Interviewer: The target is the tRNA threonylcarbamoyladenosine biosynthesis protein TsaE, from Eubacteriales.

Target sequence: MQTLYKTNSPQETFELGEKLAQNLKGGEVICLYGELGAGKTVFAKGLGKGLGLKEEITSPTFTLIQEYELEGQELKFVHMDLYRLQRPEEAEVIGVTDYFKEENICLIEWPEIIQDLLPEERIEISIEGSGELPREIVFTAIKNLVE

Starting binder: QEEEKKKPDRTISLINLYLMFLTEIIILRRELDDAEDDDDDEESEEEAAKLEKRIRRLLRILRRVRRRLRAIAESSSSEEEEEEEEQ

Computed backbone of the complex, before any changes:
């Protein structure tokens, strides 16, 4: 299932992240695609706010993986930035897939290097646009269709 | 086409990963030392606990990287020795 959104400001991109959070219940793996400066971090901050995080999230480019606890819930928000990785084996060694659990909501920036490690059921979000221009944001729910 | 492939050799990529995390551990240990020196502050104690947890995770990753590198070295040696004997 694919849904297109258009945002005309960082605030609108933030709010779209907040709206997505309302539909998350745990176990989701969210893959965030977009070039540098497309608005991935703005979207991620909106998502964190919508999940009820007290602290502002920052991109974990240097730490690769950052965990945030969600108050009042038995859920964690797990934010990954795989930009610095050069081979899929590196992601296996750092344990990226260990986080794909029912009690986690995972957001993965720069997921391309682990394409073969991603679960079949996932959400893909693609952000296009730069500078002062509007963003086109495509949500794709990837499901295993049995029926 | 082939010249577009910039992937480092498997062994080199694992060594680079090891060095990256070792560097991060060094940085985090300095931050931990700073947080422990400021023990009049409850937020500093929480920060120290978070830093310790992150350092512990990175040390586990370093052990995994070393194991992987060792396994690669062993299979390379093994393969070189097998081909010269004939019946």
């Amino acid at each position: 299932m694919q849904t297109l959104y258009k945002t005309n400001s960082p605030q609108e991109t933030f709010e779209l992240g907040e709206k997505l959070a309302q539909n998350l219940k745990g176990g989701e793996v969210i893959c965030l695609y977009g070039e540098l400066g497309a608005g991935k971090t703005v979207f991620a901050k909106g998502l964190g706010k919508g999940l009820g995080l007290k602290e502002e999230i920052t991109s974990p480019t240097f730490t690769l993986i950052q965990e945030y606890e969600l108050e009042g819930q038995e859920l964690k928000f797990v934010h990954m930035d795989l930009y610095r990785l050069q081979r899929p084996e590196e992601a296996e060694v750092i344990g990226v897939t260990d986080y794909f659990k029912e009690e986690n909501i995972c957001l993965i920036e720069w997921p391309e290097i682990i394409q073969d490690l991603l679960p079949e059921e996932r959400i893909e979000i693609s952000i296009e646009g730069s500078g002062e221009l509007p963003r086109e944001i495509v949500f794709t729910a990837i499901k295993n269709l049995v029926e | 086409q082939e010249e577009e492939k910039k992937k480092p050799d498997r062994t080199i990529s694992l060594i680079n990963l090891y060095l990256m995390f070792l560097t991060e551990i060094i940085i985090l240990r300095r931050e931990l030392d700073d947080a422990e020196d400021d023990d009049d502050d409850e937020e500093s104690e929480e920060e120290a606990a978070k830093l310790e947890k992150r350092i512990r995770r990175l040390l586990r990753i370093l052990r995994r990287v070393r194991r992987r590198l060792r396994a690669i070295a062993e299979s390379s040696s093994s393969e070189e020795e097998e081909e010269e004997e004939e019946q």

Designer: The structures and binding effects are computed, not measured, and may be mistaken.

Interviewer: True or false: mutating the binder's Lys7 to Glu, Ser13 to Thr, Leu14 to Val and Arg64 to Tyr would cost it some binding.

Designer: True, binding is predicted to drop, with no reliable pose. Arg64 originally hydrogen-bonds to the backbone of target Val93, and Leu14 rests against target Glu89. Tyrosine and the shorter valine may not reproduce those contacts. We keep the starting design as the reference.

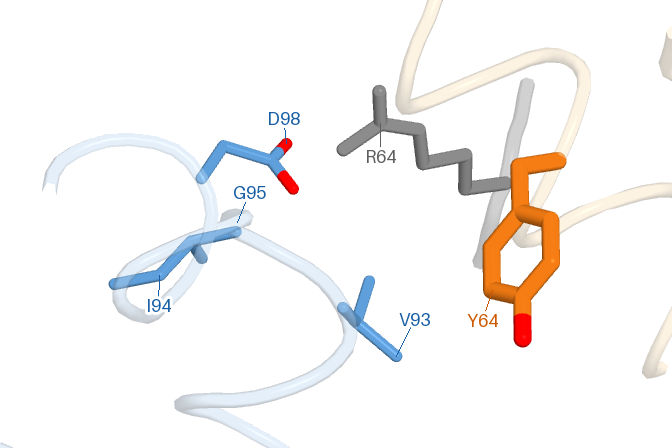
Arg64 to Tyr, overlaid on the earlier pose near target Val93 and Asp98, with the old side chain gray, the new one orange and target residues blue. In every panel, a dashed line is a polar contact in that particular model; the text counts only contacts that most of the models share.

Interviewer: How would Leu14 to Phe, Asp38 to Gln, Arg66 to Ala and Leu69 to Ile change the interaction?

Designer: They are predicted to strengthen it, making this the reference. Leucine reaches only target Glu89, while the broader phenylalanine also covers Glu90 and Val93. The other mutated positions make no lasting target contact, so the ring is the likeliest contributor, though it isn't tested alone.

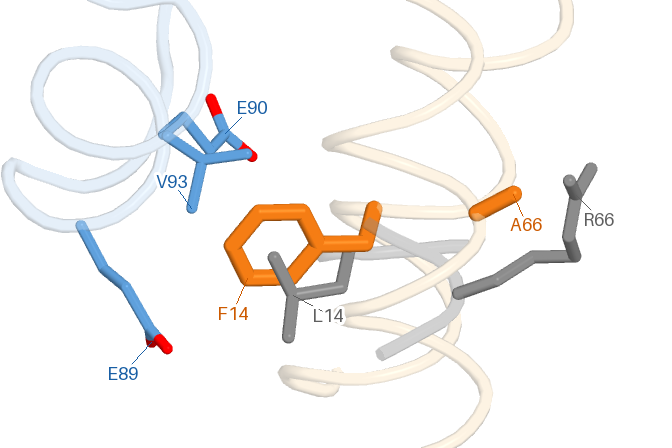
Leu14 to Phe and Arg66 to Ala, with target Glu89, Glu90 and Val93.

Interviewer: Would ordering Arg10 to Glu, Phe14 to Gln, Phe21 to Gln and Lys50 to Arg give me a better binder?

Designer: No, a worse one by prediction, with no dependable placement. Arg10 forms a salt bridge with target Glu89, which glutamate would repel. The glutamines also remove the rings covering target Val93, Leu64 and Ile94, probably sacrificing hydrophobic packing.

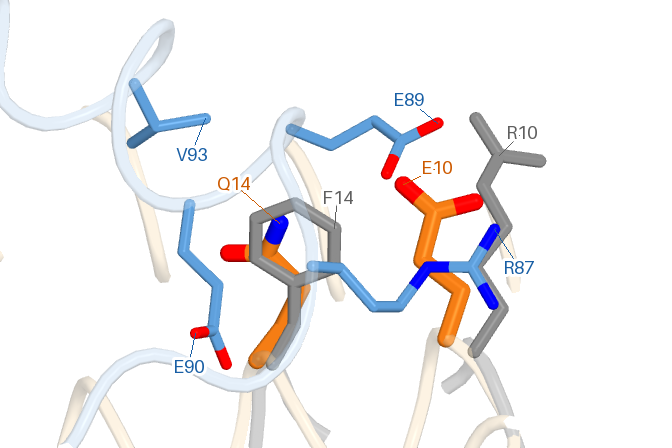
Phe14 to Gln and Arg10 to Glu, with target Arg87, Glu89, Glu90 and Val93.

Interviewer: Does combining Phe14 to Leu, Met20 to Asn, Phe21 to Tyr and Lys50 to Arg improve binding?

Designer: No, predicted binding is much worse, and the pose is uncertain. Position 14 reverts to the smaller side chain. In the reference, Met20 and Phe21 both lie against target Leu64, a greasy neighbor that may poorly accommodate asparagine's amide or tyrosine's hydroxyl.

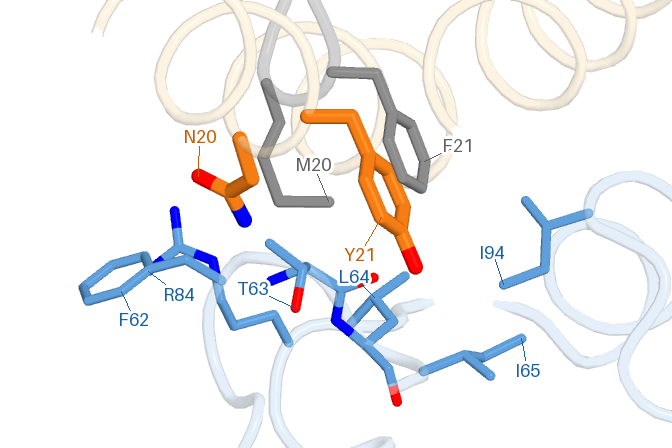
Phe21 to Tyr and Met20 to Asn, overlaid on the earlier pose near target Leu64, Arg84 and Ile94.

Interviewer: True or false: Pro8 to Trp, Leu17 to Met, Arg64 to Asn and Arg68 to Trp would weaken binding.

Designer: True, the predicted loss is large, and no convincing complex forms. In the reference, Arg64 pairs with target Asp98 and Arg68 with Glu89, while both lean on Val93. Neither replacement carries a charge, which may explain the loss.

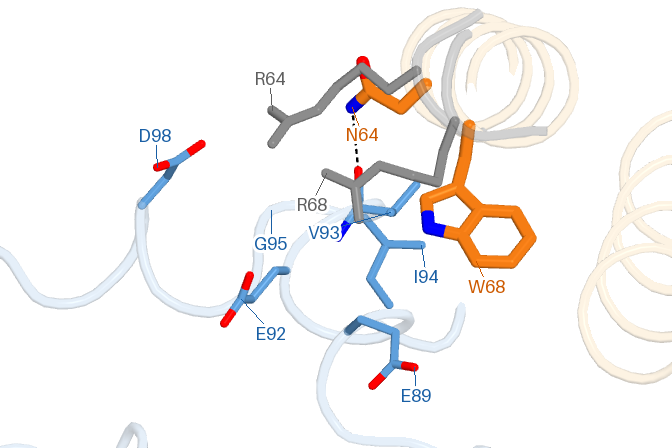
Arg64 to Asn and Arg68 to Trp, with target Glu89, Val93 and Asp98.

Interviewer: What would Phe14 to Arg, Leu17 to His, Ile61 to Met and Arg64 to Met do to the interaction?

Designer: They would weaken it sharply, the prediction says, leaving the pose unresolved. Polar groups replace the hydrophobic side chains that meet target Glu90 and Val93. Methionine at 64 also cannot supply arginine's salt bridge or its hydrogen bonds to the target backbone.

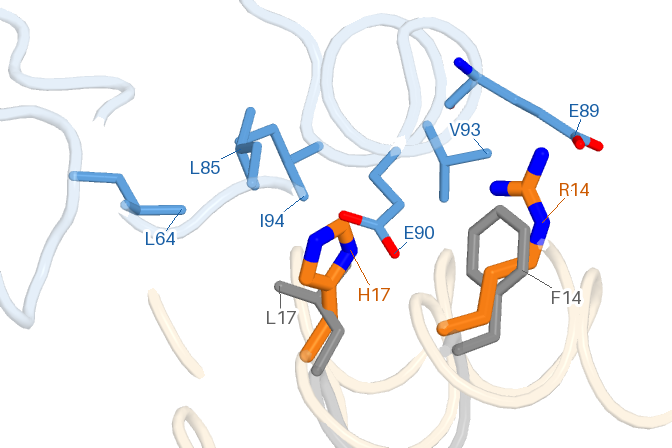
Phe14 to Arg and Leu17 to His, overlaid on the earlier pose near target Glu89, Glu90 and Val93.

Interviewer: Would ordering Ile61 to Met alone get me a better binder?

Designer: Yes, it is predicted to be better, and becomes the reference. Both side chains contact target Ile94, so the contacts don't clearly explain the gain, although unbranched, flexible methionine may fit more comfortably. The previous design's loss probably came from its other mutations.

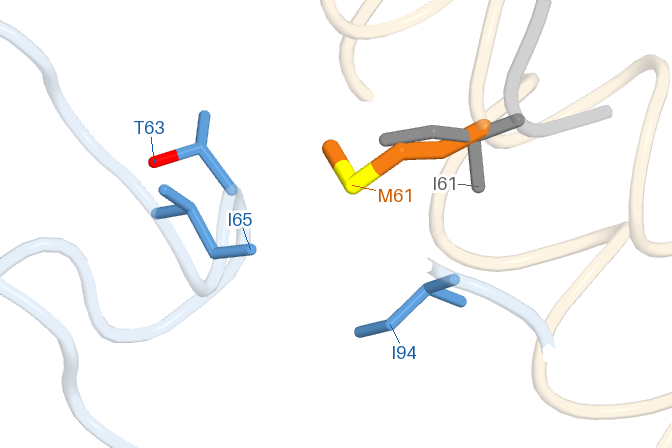
Ile61 to Met, with target Thr63, Ile65 and Ile94.

Interviewer: Do Lys7 to Arg, Met61 to Tyr, Arg64 to Phe and Val65 to Ile improve binding?

Designer: No, the modelled binding is far worse, without a trustworthy pose. Met61 and Arg64 both sit against target Ile94. Rigid rings may crowd that spot, and phenylalanine gives up the salt bridge to target Asp98.

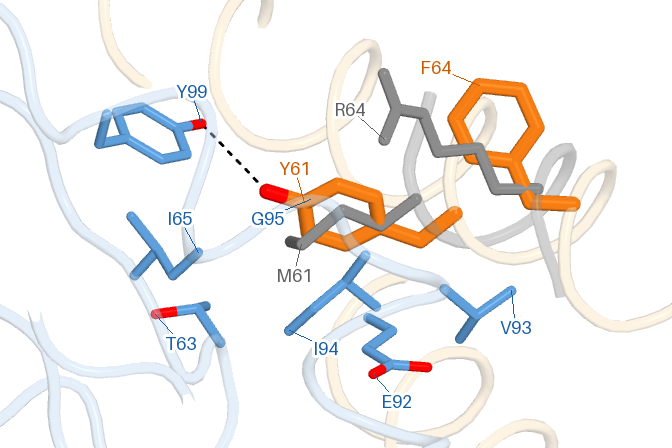
Arg64 to Phe and Met61 to Tyr, with target Ile65, Val93 and Ile94.

Interviewer: True or false: Asn16 to Arg, Arg57 to Lys, Leu58 to Tyr and Arg64 to Tyr would cost some binding.

Designer: True, a great deal is predicted to go, and the placement is unclear. Lysine could preserve Arg57's pairing with target Glu67, but tyrosine may be too bulky where Leu58 meets target Thr63. Arg64's charge is lost again too.

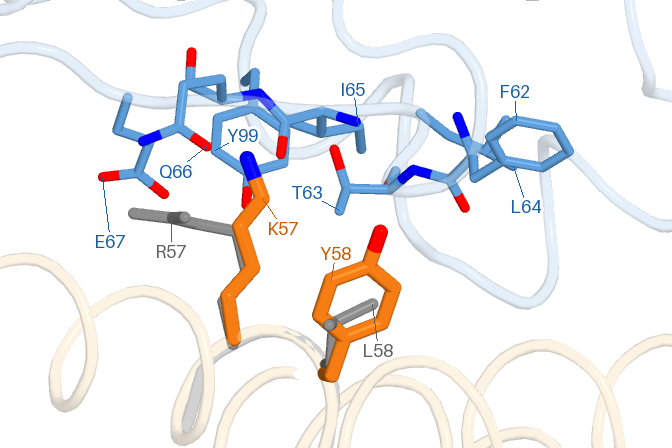
Arg57 to Lys and Leu58 to Tyr, overlaid on the earlier pose near target Thr63 and Glu67.

Interviewer: How would Arg68 to Leu change the interaction?

Designer: It is predicted to weaken it greatly, with no reliable pose remaining. In this reference Arg68 only rests on target Val93, so that contact hardly explains the drop. Earlier designs pair it with target Glu89, suggesting that its charge or reach matters.

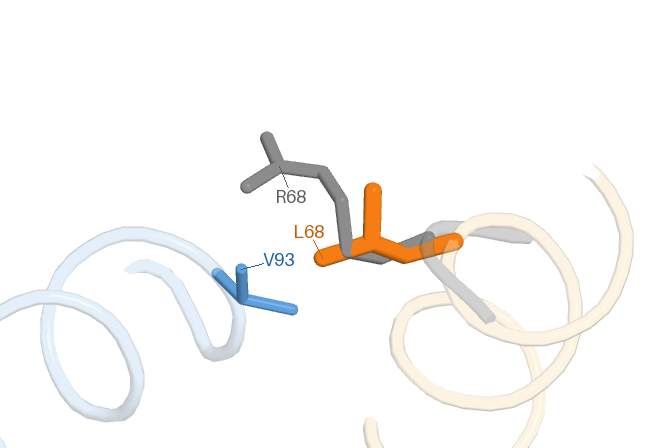
Arg68 to Leu, with target Val93.

Interviewer: Would I get a better binder by ordering Glu24 to Thr with Lys50 to Glu?

Designer: Yes, according to the prediction, and both carry forward. Threonine only grazes target Phe62 and Thr63, where glutamate had packed. Glu50 gains a hydrogen bond to target Gln66, but trades a salt bridge with Glu55 for like charges close together. These contacts don't readily account for the improvement.

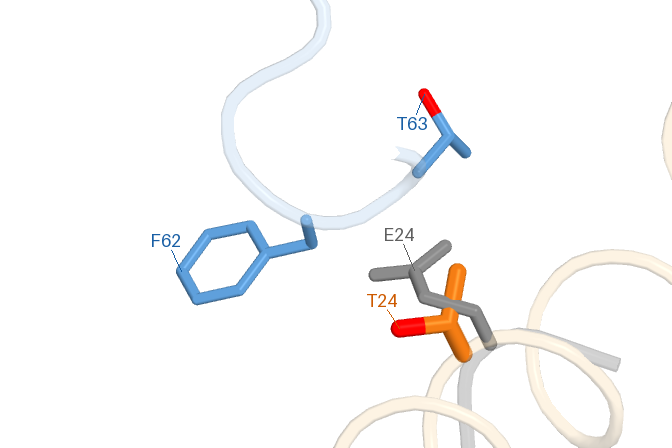
Glu24 to Thr, with target Phe62 and Thr63.

Interviewer: Do Leu28 to Phe, Lys53 to Arg, Arg57 to Val and Glu80 to Leu improve binding?

Designer: Yes, predicted binding improves, giving a new reference. Phe28 settles against target Thr63, which leucine only brushed. Val57 keeps the packing on target Ile65 and Glu67, while binder Arg60 takes over the Glu67 salt bridge. Arg53 makes only glancing contact and Leu80 nothing steady. Fuller packing may help, but no mutation is isolated.

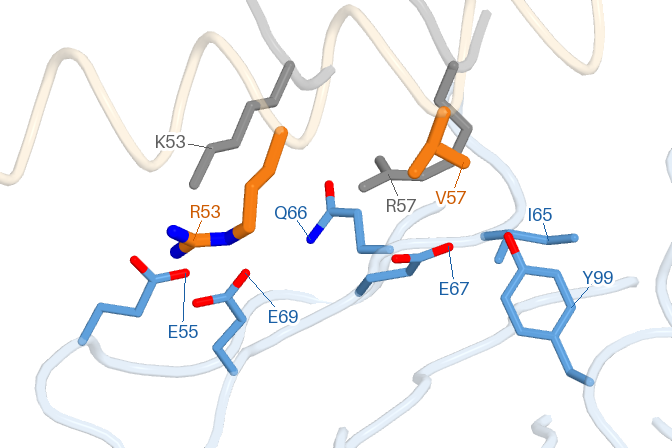
Arg57 to Val and Lys53 to Arg, with target Glu55, Ile65, Glu67 and Glu69.

Interviewer: True or false: Arg10 to Val, Phe14 to Pro, Phe21 to Tyr and Arg60 to Leu would reduce binding.

Designer: True, the computed loss is severe, and no pose is credible. Removing the arginines forfeits salt bridges to target Glu89 and Glu67. Proline takes away the ring over target Val93 and may distort the binder's helix.

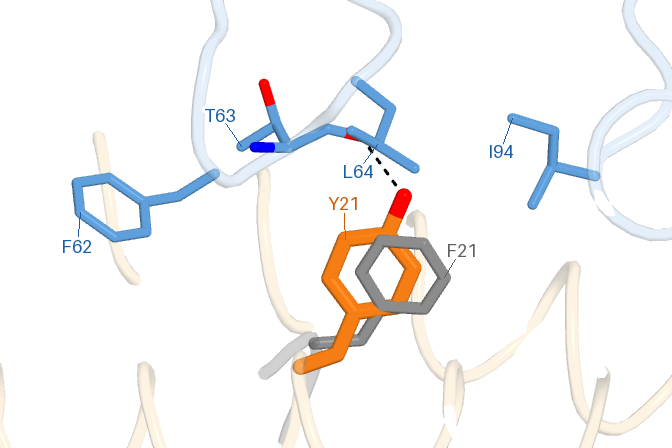
Phe21 to Tyr, with target Leu64 and Ile94.

Interviewer: How would Pro8 to Met, Phe21 to Val, Glu50 to Asp and Arg60 to Met affect the interaction?

Designer: They are expected to weaken it. Met8 loses proline's contacts with target Gln86 and Arg87. Val21 scarcely reaches target Leu64 and misses Ile94, suggesting it is too small. Met60 loses the salt bridge to target Glu67 and the hydrogen bond to Tyr99, while Asp50 still faces a like charge.

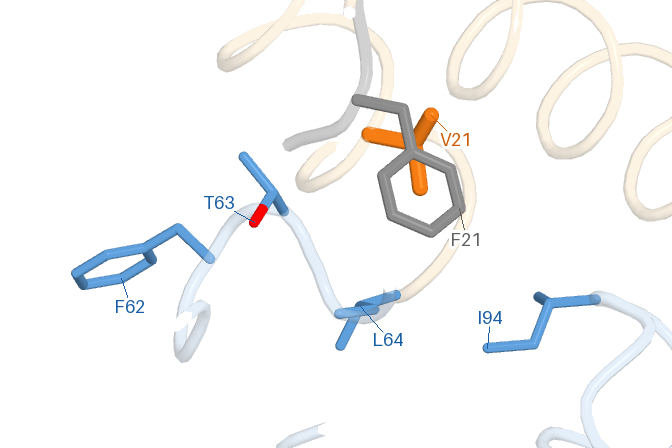
Phe21 to Val, with target Leu64 and Ile94.

Interviewer: Would ordering Thr24 to Pro give me a better binder?

Designer: No, the prediction is for a far worse one. Proline packs against target Phe62, which threonine only grazes, but it lacks the backbone NH that a helix needs. Distortion may explain why, further along, binder Leu17 loses target Leu85, and Lys7 and Ser13 lose target Arg87.

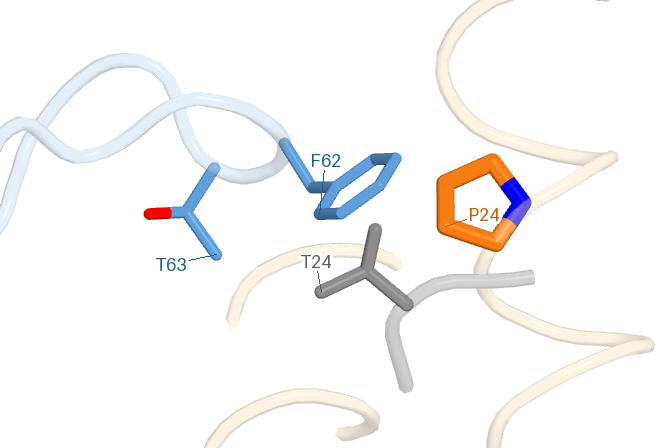
Thr24 to Pro, with target Phe62 and Thr63.

Interviewer: Do Arg53 to Pro, Arg54 to Leu, Met61 to Lys and Arg64 to Lys improve binding?

Designer: No, predicted binding is much worse, and the binder shifts. Leu54 loses target Gln66, and Lys61 leaves target Ile65 and Ile94 for Thr63. Lys64 keeps the charge but none of arginine's steady contacts. Pro53 may also disrupt its helix, so the cause could be shared.

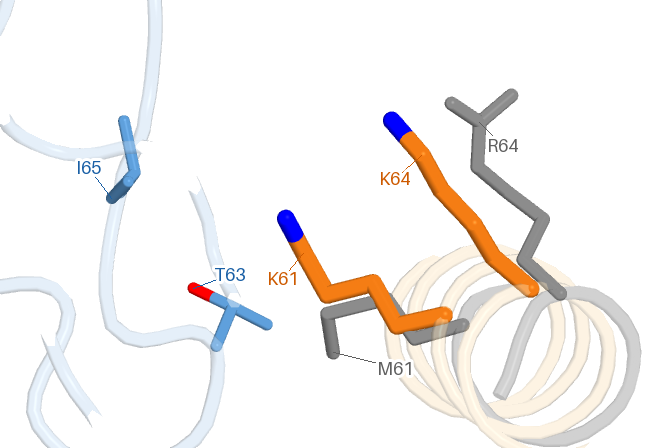
Arg64 to Lys and Met61 to Lys, with the old binder overlaid on the new pose near target Thr63 and Ile65.

Interviewer: Which design comes out best overall?

Designer: The one that introduced Phe28 and Val57, with the earlier accepted mutations. It has a confidently modelled interface and is predicted to bind far better than the start.

Final binder: QEEEKKKPDRTISFINLYLMFLTTIIIFRRELDDAEDQDDDEESEEEAAELERRIRVLLRMLRRVARRIRAIAESSSSELEEEEEEQ

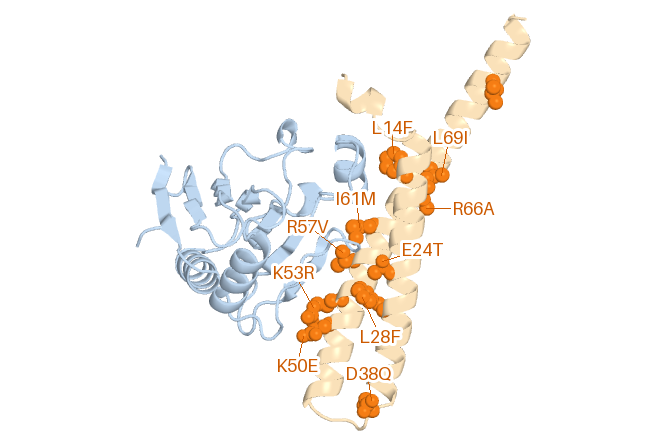
The final complex, with the target pale blue, the binder pale orange and side chains that differ from the start as orange spheres.

Interviewer: What does this target want from a binder?

Designer: The predictions favor hydrophobic packing bordered by arginines. On one binder helix, Phe14 covers target Glu89, Glu90 and Val93, Phe21 meets Leu64 and Ile94, and Phe28 meets Thr63. Leu17 and Met20 fill in between, and Pro8 in the preceding loop holds target Gln86 and Arg87. On the other helix, flexible Met61 suits target Ile65 and Ile94.

Binder Arg10 and Arg68 pair with target Glu89, Arg60 with Glu67, and Arg64 with Asp98. Every design replacing Arg64 fares worse, though always alongside other mutations. Single mutations give the firmest support, for Met61, for Arg68 and against proline at 24. The predictions favor keeping those arginines, avoiding smaller or more polar side chains at 14 and 21, and leaving proline out of the contacting helices.